# Reading a minibinder interface against a polymerase beta nucleotidyltransferase domain

Target sequence: MNEIGKLKLKITKVLESREDLVFAYLFGSRVKDCIRFGSDLDLALYFKTDPDILEIGGLVTQLELTVDIKIDIIKLNELPIQNPVLAYNILSEGILLFCKDITLANNYKKETLVGYFDFQPMHEKFNKRFLERLTTNNFAR

Starting binder sequence: SKAVKKVIDEFESSKKKLKKMIKKLKKAAAKGDSEAKIKLLILAYQFKALVRQFRKQLQIVKEAQ

Computed backbone of the complex, before any changes:
């Protein structure tokens, strides 16, 4: 993982140095495509203060001029409400680049799970029944 | 729909702000300000990034509806 690892370190260094970012994920299958085929790199970022799209555009510009790769930014701050499935997928499949506040990140994971299960009633219903069955069987043994 | 309208409204507001900045820098660049010319190139790039981010955010919100 020399080329991908070097890219991750360079991006992480730029992002982690910013005071307005709390944690960040690298997301999507495009990491490999970005290096080999020129696909966009997806970054999922949690900000201290929710930025507007002009501020996000400025960050994209800074990153692309620094690393010379097309960057798409996914703002995590309201994502559990806006698109709970995407928020869950980012946390489940993404690569954590850095985290400055583990308590805030853990609370975000909880909010994402709540949003995901509220959006997916069948999935919530299945998990609830499954947990109840396991708990009952454990006690009966 | 509310989430889509919010994304569109934020984009239009940001676009207006950026056009104002570009207009001001164009005046300075026309007078020979070389720093304004460099900033203009950066803002032109930022405008393309803004449009790309708008499309991404719109897709994210629409996918959830």
């Amino acid at each position: 993982m020399n080329e991908i690892g070097k890219l991750k370190l360079k991006i992480t260094k730029v992002l982690e140095s910013r005071e307005d970012l709390v944690f960040a994920y690298l997301f999507g299958s495009r990491v490999k495509d970005c290096i080999r085929f020129g696909s966009d790199l997806d970054l999922a970022l949690y900000f201290k203060t929710d930025p507007d799209i002009l501020e996000i555009g400025g960050l994209v510009t800074q990153l692309e001029l620094t690393v010379d790769i097309k960057i798409d930014i996914i703002k995590l701050n309201e994502l559990p409400i806006q698109n709970p499935v995407l928020a869950y997928n980012i946390l489940s499949e993404g690569i954590l680049l850095f985290c400055k506040d583990i308590t805030l990140a853990n609370n975000y994971k909880k909010e994402t799970l709540v949003g995901y299960f509220d959006f997916q009633p069948m999935h919530e219903k299945f998990n609830k029944r499954f947990l109840e069955r396991l708990t009952t069987n454990n006690f009966a043994r | 729909s509310k989430a889509v309208k919010k994304v569109i409204d934020e984009f239009e507001s940001s676009k207006k702000k950026l056009k104002k900045m570009i207009k001001k820098l164009k005046k300075a660049a026309a007078k020979g300000d070389s720093e304004a010319k460099i900033k203009l190139l950066i803002l032109a790039y930022q405008f393309k990034a803004l449009v790309r981010q708008f499309r991404k955010q719109l897709q994210i919100v629409k996918e959830a509806q």

The target was a polymerase beta nucleotidyltransferase domain-containing protein from unclassified Ignavibacteria, and the binder was a helical miniprotein of 65 residues. Every structure and outcome here came from computation, not from an assay.

The site centered on a target helix bearing I53, L54, G57, V60, T61 and E64. It continued across a strand carrying D72 and I74 to a patch around Q82, N83 and L86. The binder's first helix met target D52, I53, L54 and E78, while its second ran across the rest of the site. Each variant was made from, and compared with, the baseline, meaning the best design up to that point.

## 1. F11→I/Y45→L

Given F11→I/Y45→L, the binder was predicted to bind far worse, and the baseline stood. Binder F11, in the first helix, had only grazed target I53. Binder Y45, in the second, had rested against target T61 and E64 and hydrogen-bonded to the latter, a bond leucine cannot make. No reliable bound arrangement emerged, so there were no new contacts to inspect, and neither substitution could be blamed alone.

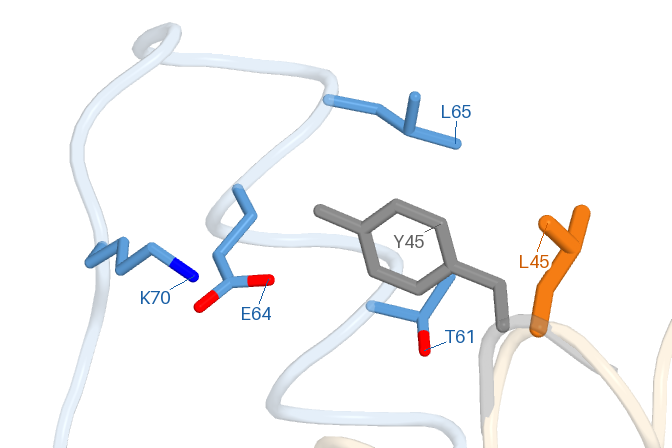
Binder Y45→L near target T61, E64, L65 and K70, with the old side chain gray, the new one orange and target residues blue. Dashes in these pictures mark polar contacts in a single prediction; the text counts only contacts that most of the models share.

## 2. L50→V

Variant L50→V, assessed against the target, showed a large gain in predicted affinity and became the baseline. Both the old and new side chains sat in the second helix against target I53 and L54, so the contacts alone did not explain the gain. Valine keeps the hydrophobic character with one carbon fewer, and it may have let the helix settle more comfortably against this nonpolar patch.

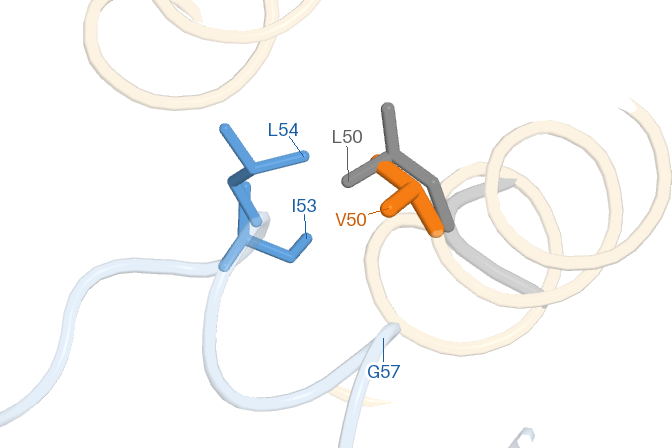
Binder L50→V beside target I53, L54 and G57.

## 3. Y45→R/R52→M

The thing to know about Y45→R/R52→M was that it left the modelled interaction about as strong as before, and it was not kept. Binder residue 45 moved from target T61 and E64 to L65. Binder R52 had formed a salt bridge with target E64 and a hydrogen bond to the I71 backbone, whereas methionine merely brushed target K70. Binder Q46 gained a backbone hydrogen bond with target T61. The polar links to target E64 thus appeared replaceable, at least in this combination.

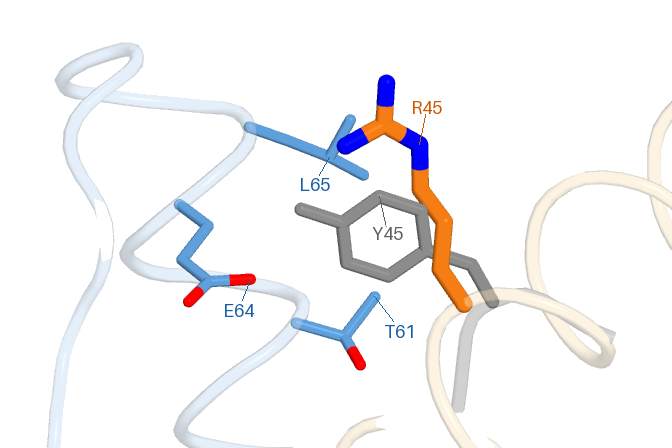
Binder Y45→R with target T61, E64 and L65.

## 4. Q53→K

For Q53→K, predicted binding deteriorated relative to the baseline, which was retained. Binder Q53 had lain among target I53, I56, V60 and I73. Lysine preserved the hydrogen bond to the target I73 backbone but packed only against I53 and I56. Nearby, binder K56 lost its salt bridge to target D42 and its contact with I74, although binder Q46 picked up packing on target L54. A charge probably suited these hydrophobic surroundings less well than a neutral side chain.

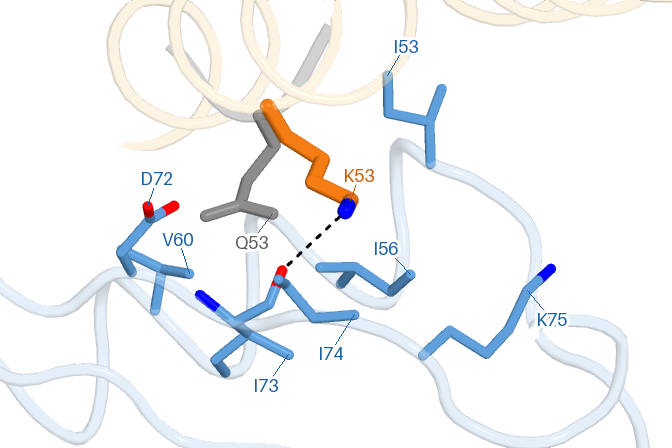
Binder Q53→K among target I53, I56, V60 and I73.

## 5. S14→V/I60→N

Set against the baseline, S14→V/I60→N was the weaker binder in the prediction and was dropped. In the first helix, valine at 14 made fuller contact with target I53 and L54 than serine had. In the second, binder I60 had packed against target I74, N83 and L86, with a backbone hydrogen bond to N83, while asparagine hardly reached them. The salt bridge from binder K6 to target E78 also disappeared. Lost hydrophobic packing at 60 was a plausible cause, though it was not tested alone.

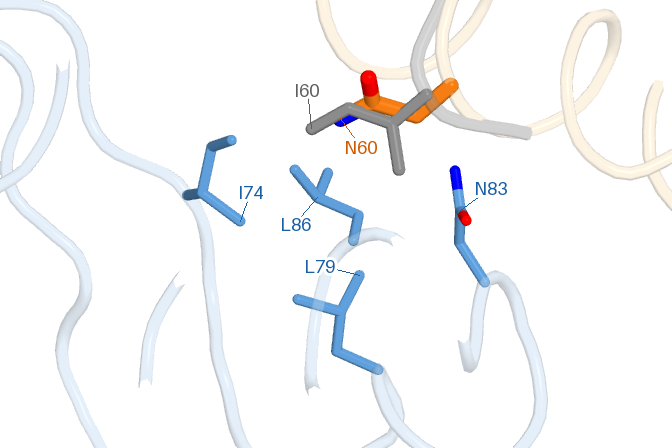
Binder I60→N facing target I74, L79, N83 and L86.

## 6. V50→D/I60→T

V50→D/I60→T was predicted to disfavor complex formation strongly, and the baseline remained. The variant had no dependable docked structure. Aspartate put a charge where binder V50 had met target I53 and L54, and threonine shortened the side chain that had reached target I74 and L86. Burying a carboxylate without a partner is costly, and small polar residues cover nonpolar surfaces poorly, so either substitution could have contributed.

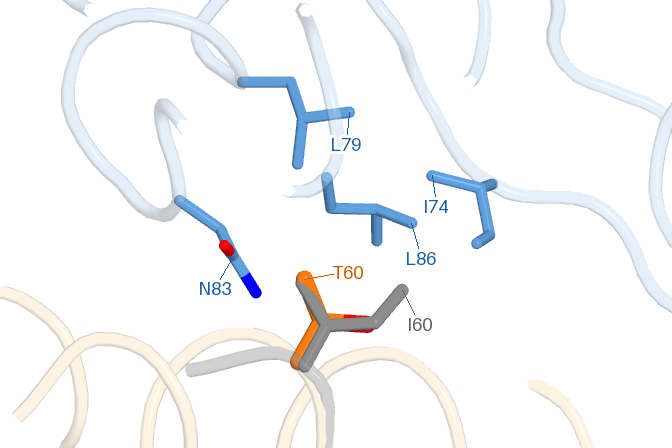
Binder I60→T with target I74, L79, N83 and L86.

## 7. K56→E/A64→V

With K56→E/A64→V, the binder was expected to hold the target far less well, and the pair was discarded. Binder K56, in the second helix, had formed salt bridges with target D42 and D72 and packed against I74. Glutamate lost these and placed a negative charge near target D72. At the helix end, binder V64 touched target N83 as alanine had, and binder E63 gained a hydrogen bond to that residue. Charge repulsion seemed the likelier explanation.

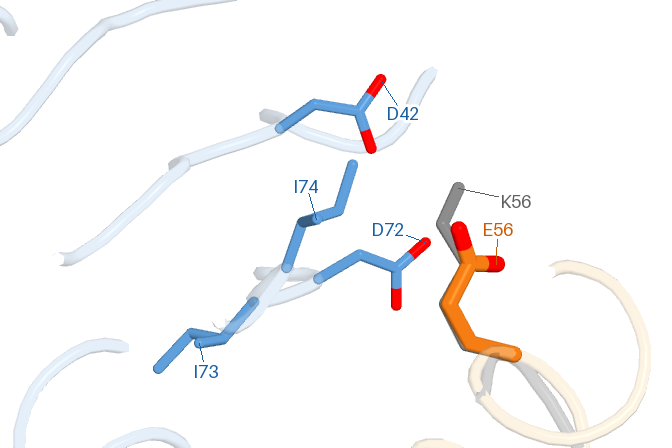
Binder K56→E near target D42, D72, I73 and I74.

## 8. Q46→K/K56→E

Variant Q46→K/K56→E showed a large loss in computed affinity and was also rejected. Lysine at binder 46 lay against target L54, G57 and G58 but lacked glutamine's hydrogen bond to the L54 backbone. Binder E56 sat close to both target D42 and D72. Packing was also lost between binder A49 and target G57, and between binder I60 and target N83. A large loss with a different partner substitution strengthened the case against glutamate at 56, without isolating it.

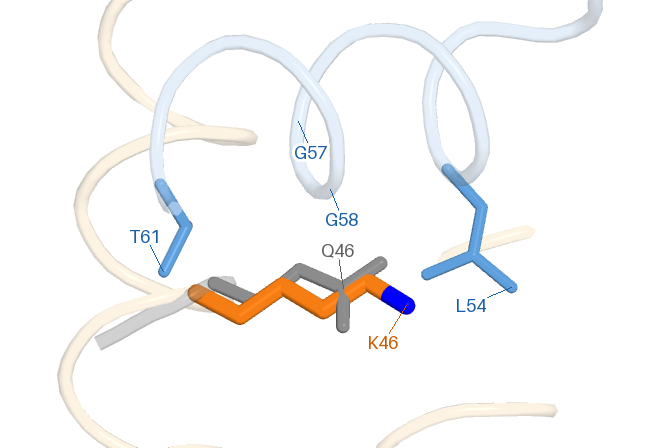
Binder Q46→K over target L54, G57, G58 and T61.

## 9. Q46→I

The main point about Q46→I was that it left predicted binding essentially alone, so glutamine stayed. Isoleucine gave up the hydrogen bond to the target L54 backbone and packed against target G58 and T61 instead of G57 and G58. Binder Y45 also lost its hydrogen bond to target E64. Either these exposed bonds contributed little, as can happen when water competes for them, or the new packing made up for them.

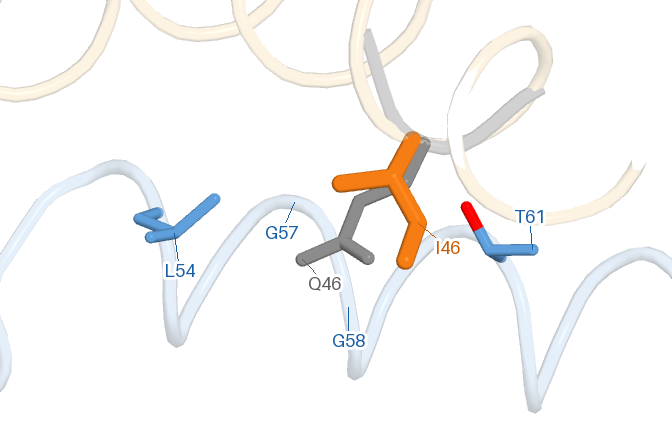
Binder Q46→I over target L54, G57, G58 and T61.

## 10. K56→S

Under K56→S, modelled binding persisted roughly unchanged, and lysine was kept. Serine replaced the salt bridges to target D42 and D72, and the packing on I74, with a hydrogen bond to D72. Binder Q57 also came into contact with target I53. Read alongside the glutamate variants, this suggested that position 56 did not need a positive charge but did need to avoid a negative one.

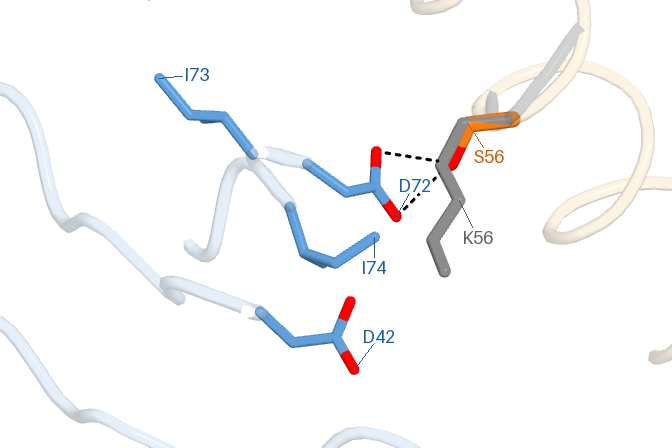
Binder K56→S near target D42, D72, I73 and I74.

## 11. Q53→V/A64→G

Between Q53→V/A64→G and the baseline, the variant was predicted to bind tighter, and it became the new baseline. Binder V53 packed against target I53 and I56, giving up glutamine's contacts with V60 and I73, including the hydrogen bond. Binder G64 only skimmed target Q82, N83 and F119, where alanine had rested on N83. Binder F54 now reached target I53, while binder K56 lost its salt bridge to target D42.

Lysine at 53 had packed against the same target residues and fared worse, so a compact, uncharged side chain may have been what mattered. Glycine could also have helped by loosening the helix end, and the credit could not be divided.

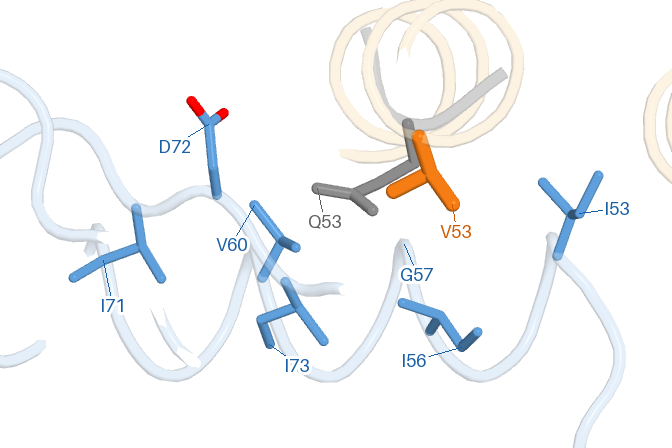
Binder Q53→V among target I53, I56, V60 and I73.

## 12. K17→R

K17→R likely left complex formation unaffected, by the prediction, and was not adopted. In the first helix, arginine reproduced lysine's salt bridge with target D52 and its packing against L54. Both residues offer a long nonpolar stem with a positive tip, which matched a leucine lying near an aspartate.

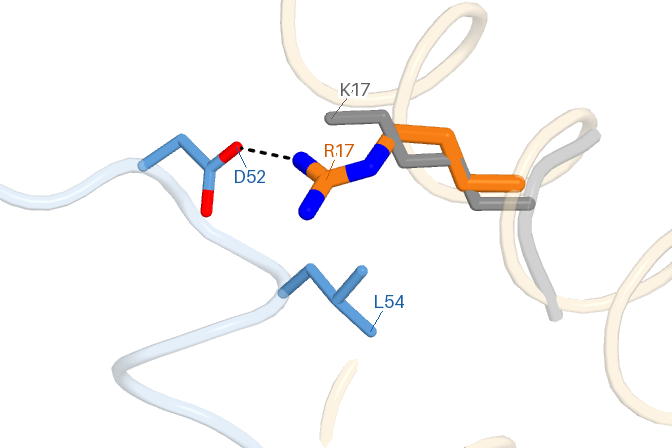
Binder K17→R beside target D52 and L54.

## 13. E10→H/A49→L

Given E10→H/A49→L, the binder was predicted to bind far worse, and the baseline held. Binder E10 had leaned on target I53, but histidine made no lasting contact. Binder A49 had fitted against target G57 and V60, whereas leucine shifted to V60 and T61.

Other binder contacts slipped too: S14 lost its hydrogen bond to the target L54 backbone, Y45 its packing on target E64, and Q46 its packing on target G57. A new bond from binder Q65 to the target Q82 backbone did not compensate. Glycine lets a neighboring helix approach closely, so leucine may have wedged the helices apart, although histidine's share remained unknown.

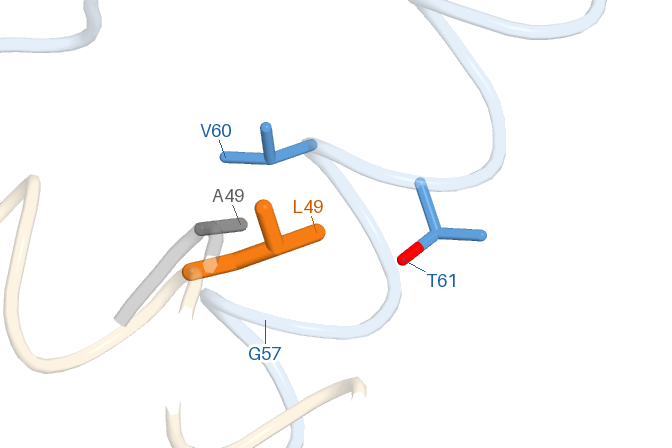
Binder A49→L opposite target G57, V60 and T61.

## 14. F11→P

Variant F11→P brought a large loss in predicted affinity and was set aside. Proline, like phenylalanine, had only a glancing contact with target I53, but its neighbors fared differently. Binder E10 left target I53, binder S14 lost its bond to the target L54 backbone, and binder K17 no longer packed on L54. Proline cannot donate a helical backbone hydrogen bond, so it probably distorted the first helix. Removing the aromatic ring may also have weakened the binder's own packing.

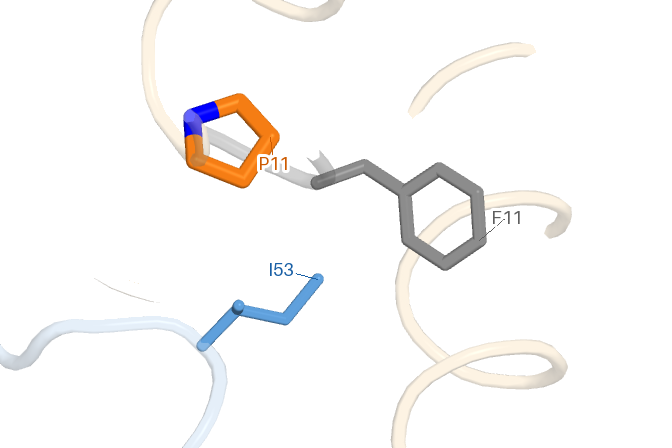
Binder F11→P near target I53.

## 15. L18→Q/Q57→L

The notable thing about L18→Q/Q57→L was that it weakened the modelled interaction, leaving the baseline in place. Glutamine at binder 18 drew back from target L54. Leucine at binder 57 could not keep the hydrogen bond to target Q82 and made only faint contact with it and target I53. Binder E10, F11 and S14 gained interactions with target I53, while S14 lost those with L54. Each substitution removed a well-matched contact, so either could have caused the decline.

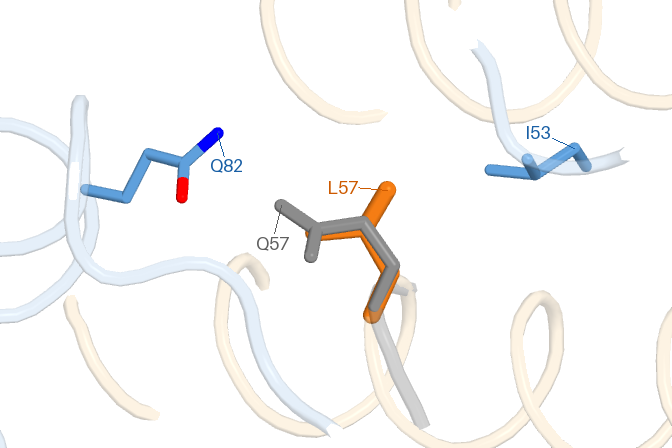
Binder Q57→L with target I53 and Q82.

## 16. F11→Y/I42→V

For F11→Y/I42→V, predicted binding stayed about level with the baseline, and neither substitution was kept. Binder residue 11 remained at the fringe of target I53, and binder residue 42, in the second helix, at the fringe of target T61. Both changes were conservative. Unlike isoleucine or proline at 11, tyrosine retained an aromatic ring, consistent with a role in supporting the binder's fold.

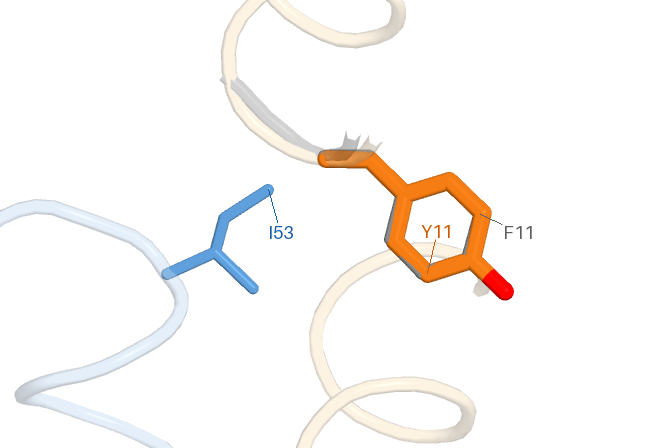
Binder F11→Y near target I53.

## The resulting design

The best design carried L50→V, Q53→V and A64→G. It was predicted to bind far better than the starting design, with a confidently modelled interface.

Final binder sequence: SKAVKKVIDEFESSKKKLKKMIKKLKKAAAKGDSEAKIKLLILAYQFKAVVRVFRKQLQIVKEGQ

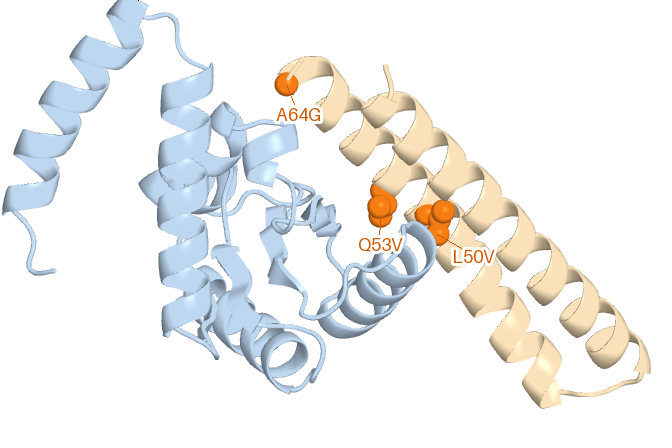
The final complex, with the target pale blue, the binder pale orange and side chains that differ from the start as orange spheres.

## What the target wanted

The predictions favored close hydrophobic packing around target I53, L54 and I56. Valine at binder 50 was the clearest preference, and valine at 53 succeeded together with glycine at 64. Variants that put a charge at 50 or 53 fared worse. Paired substitutions also suggested keeping binder 49 small opposite target G57, binder 18 nonpolar against target L54, and binder 60 large and hydrophobic against target I74 and L86.

The polar positions allowed more freedom in the models. Binder 17 accepted lysine or arginine beside target D52, binder 56 accepted lysine or serine, and 45, 46 and 52 tolerated some quite different side chains. Glutamine at binder 57 appeared worth keeping for target Q82. The predictions argued most clearly against proline at binder 11, where aromatic residues were tolerated, and against an acidic residue facing target D42 and D72.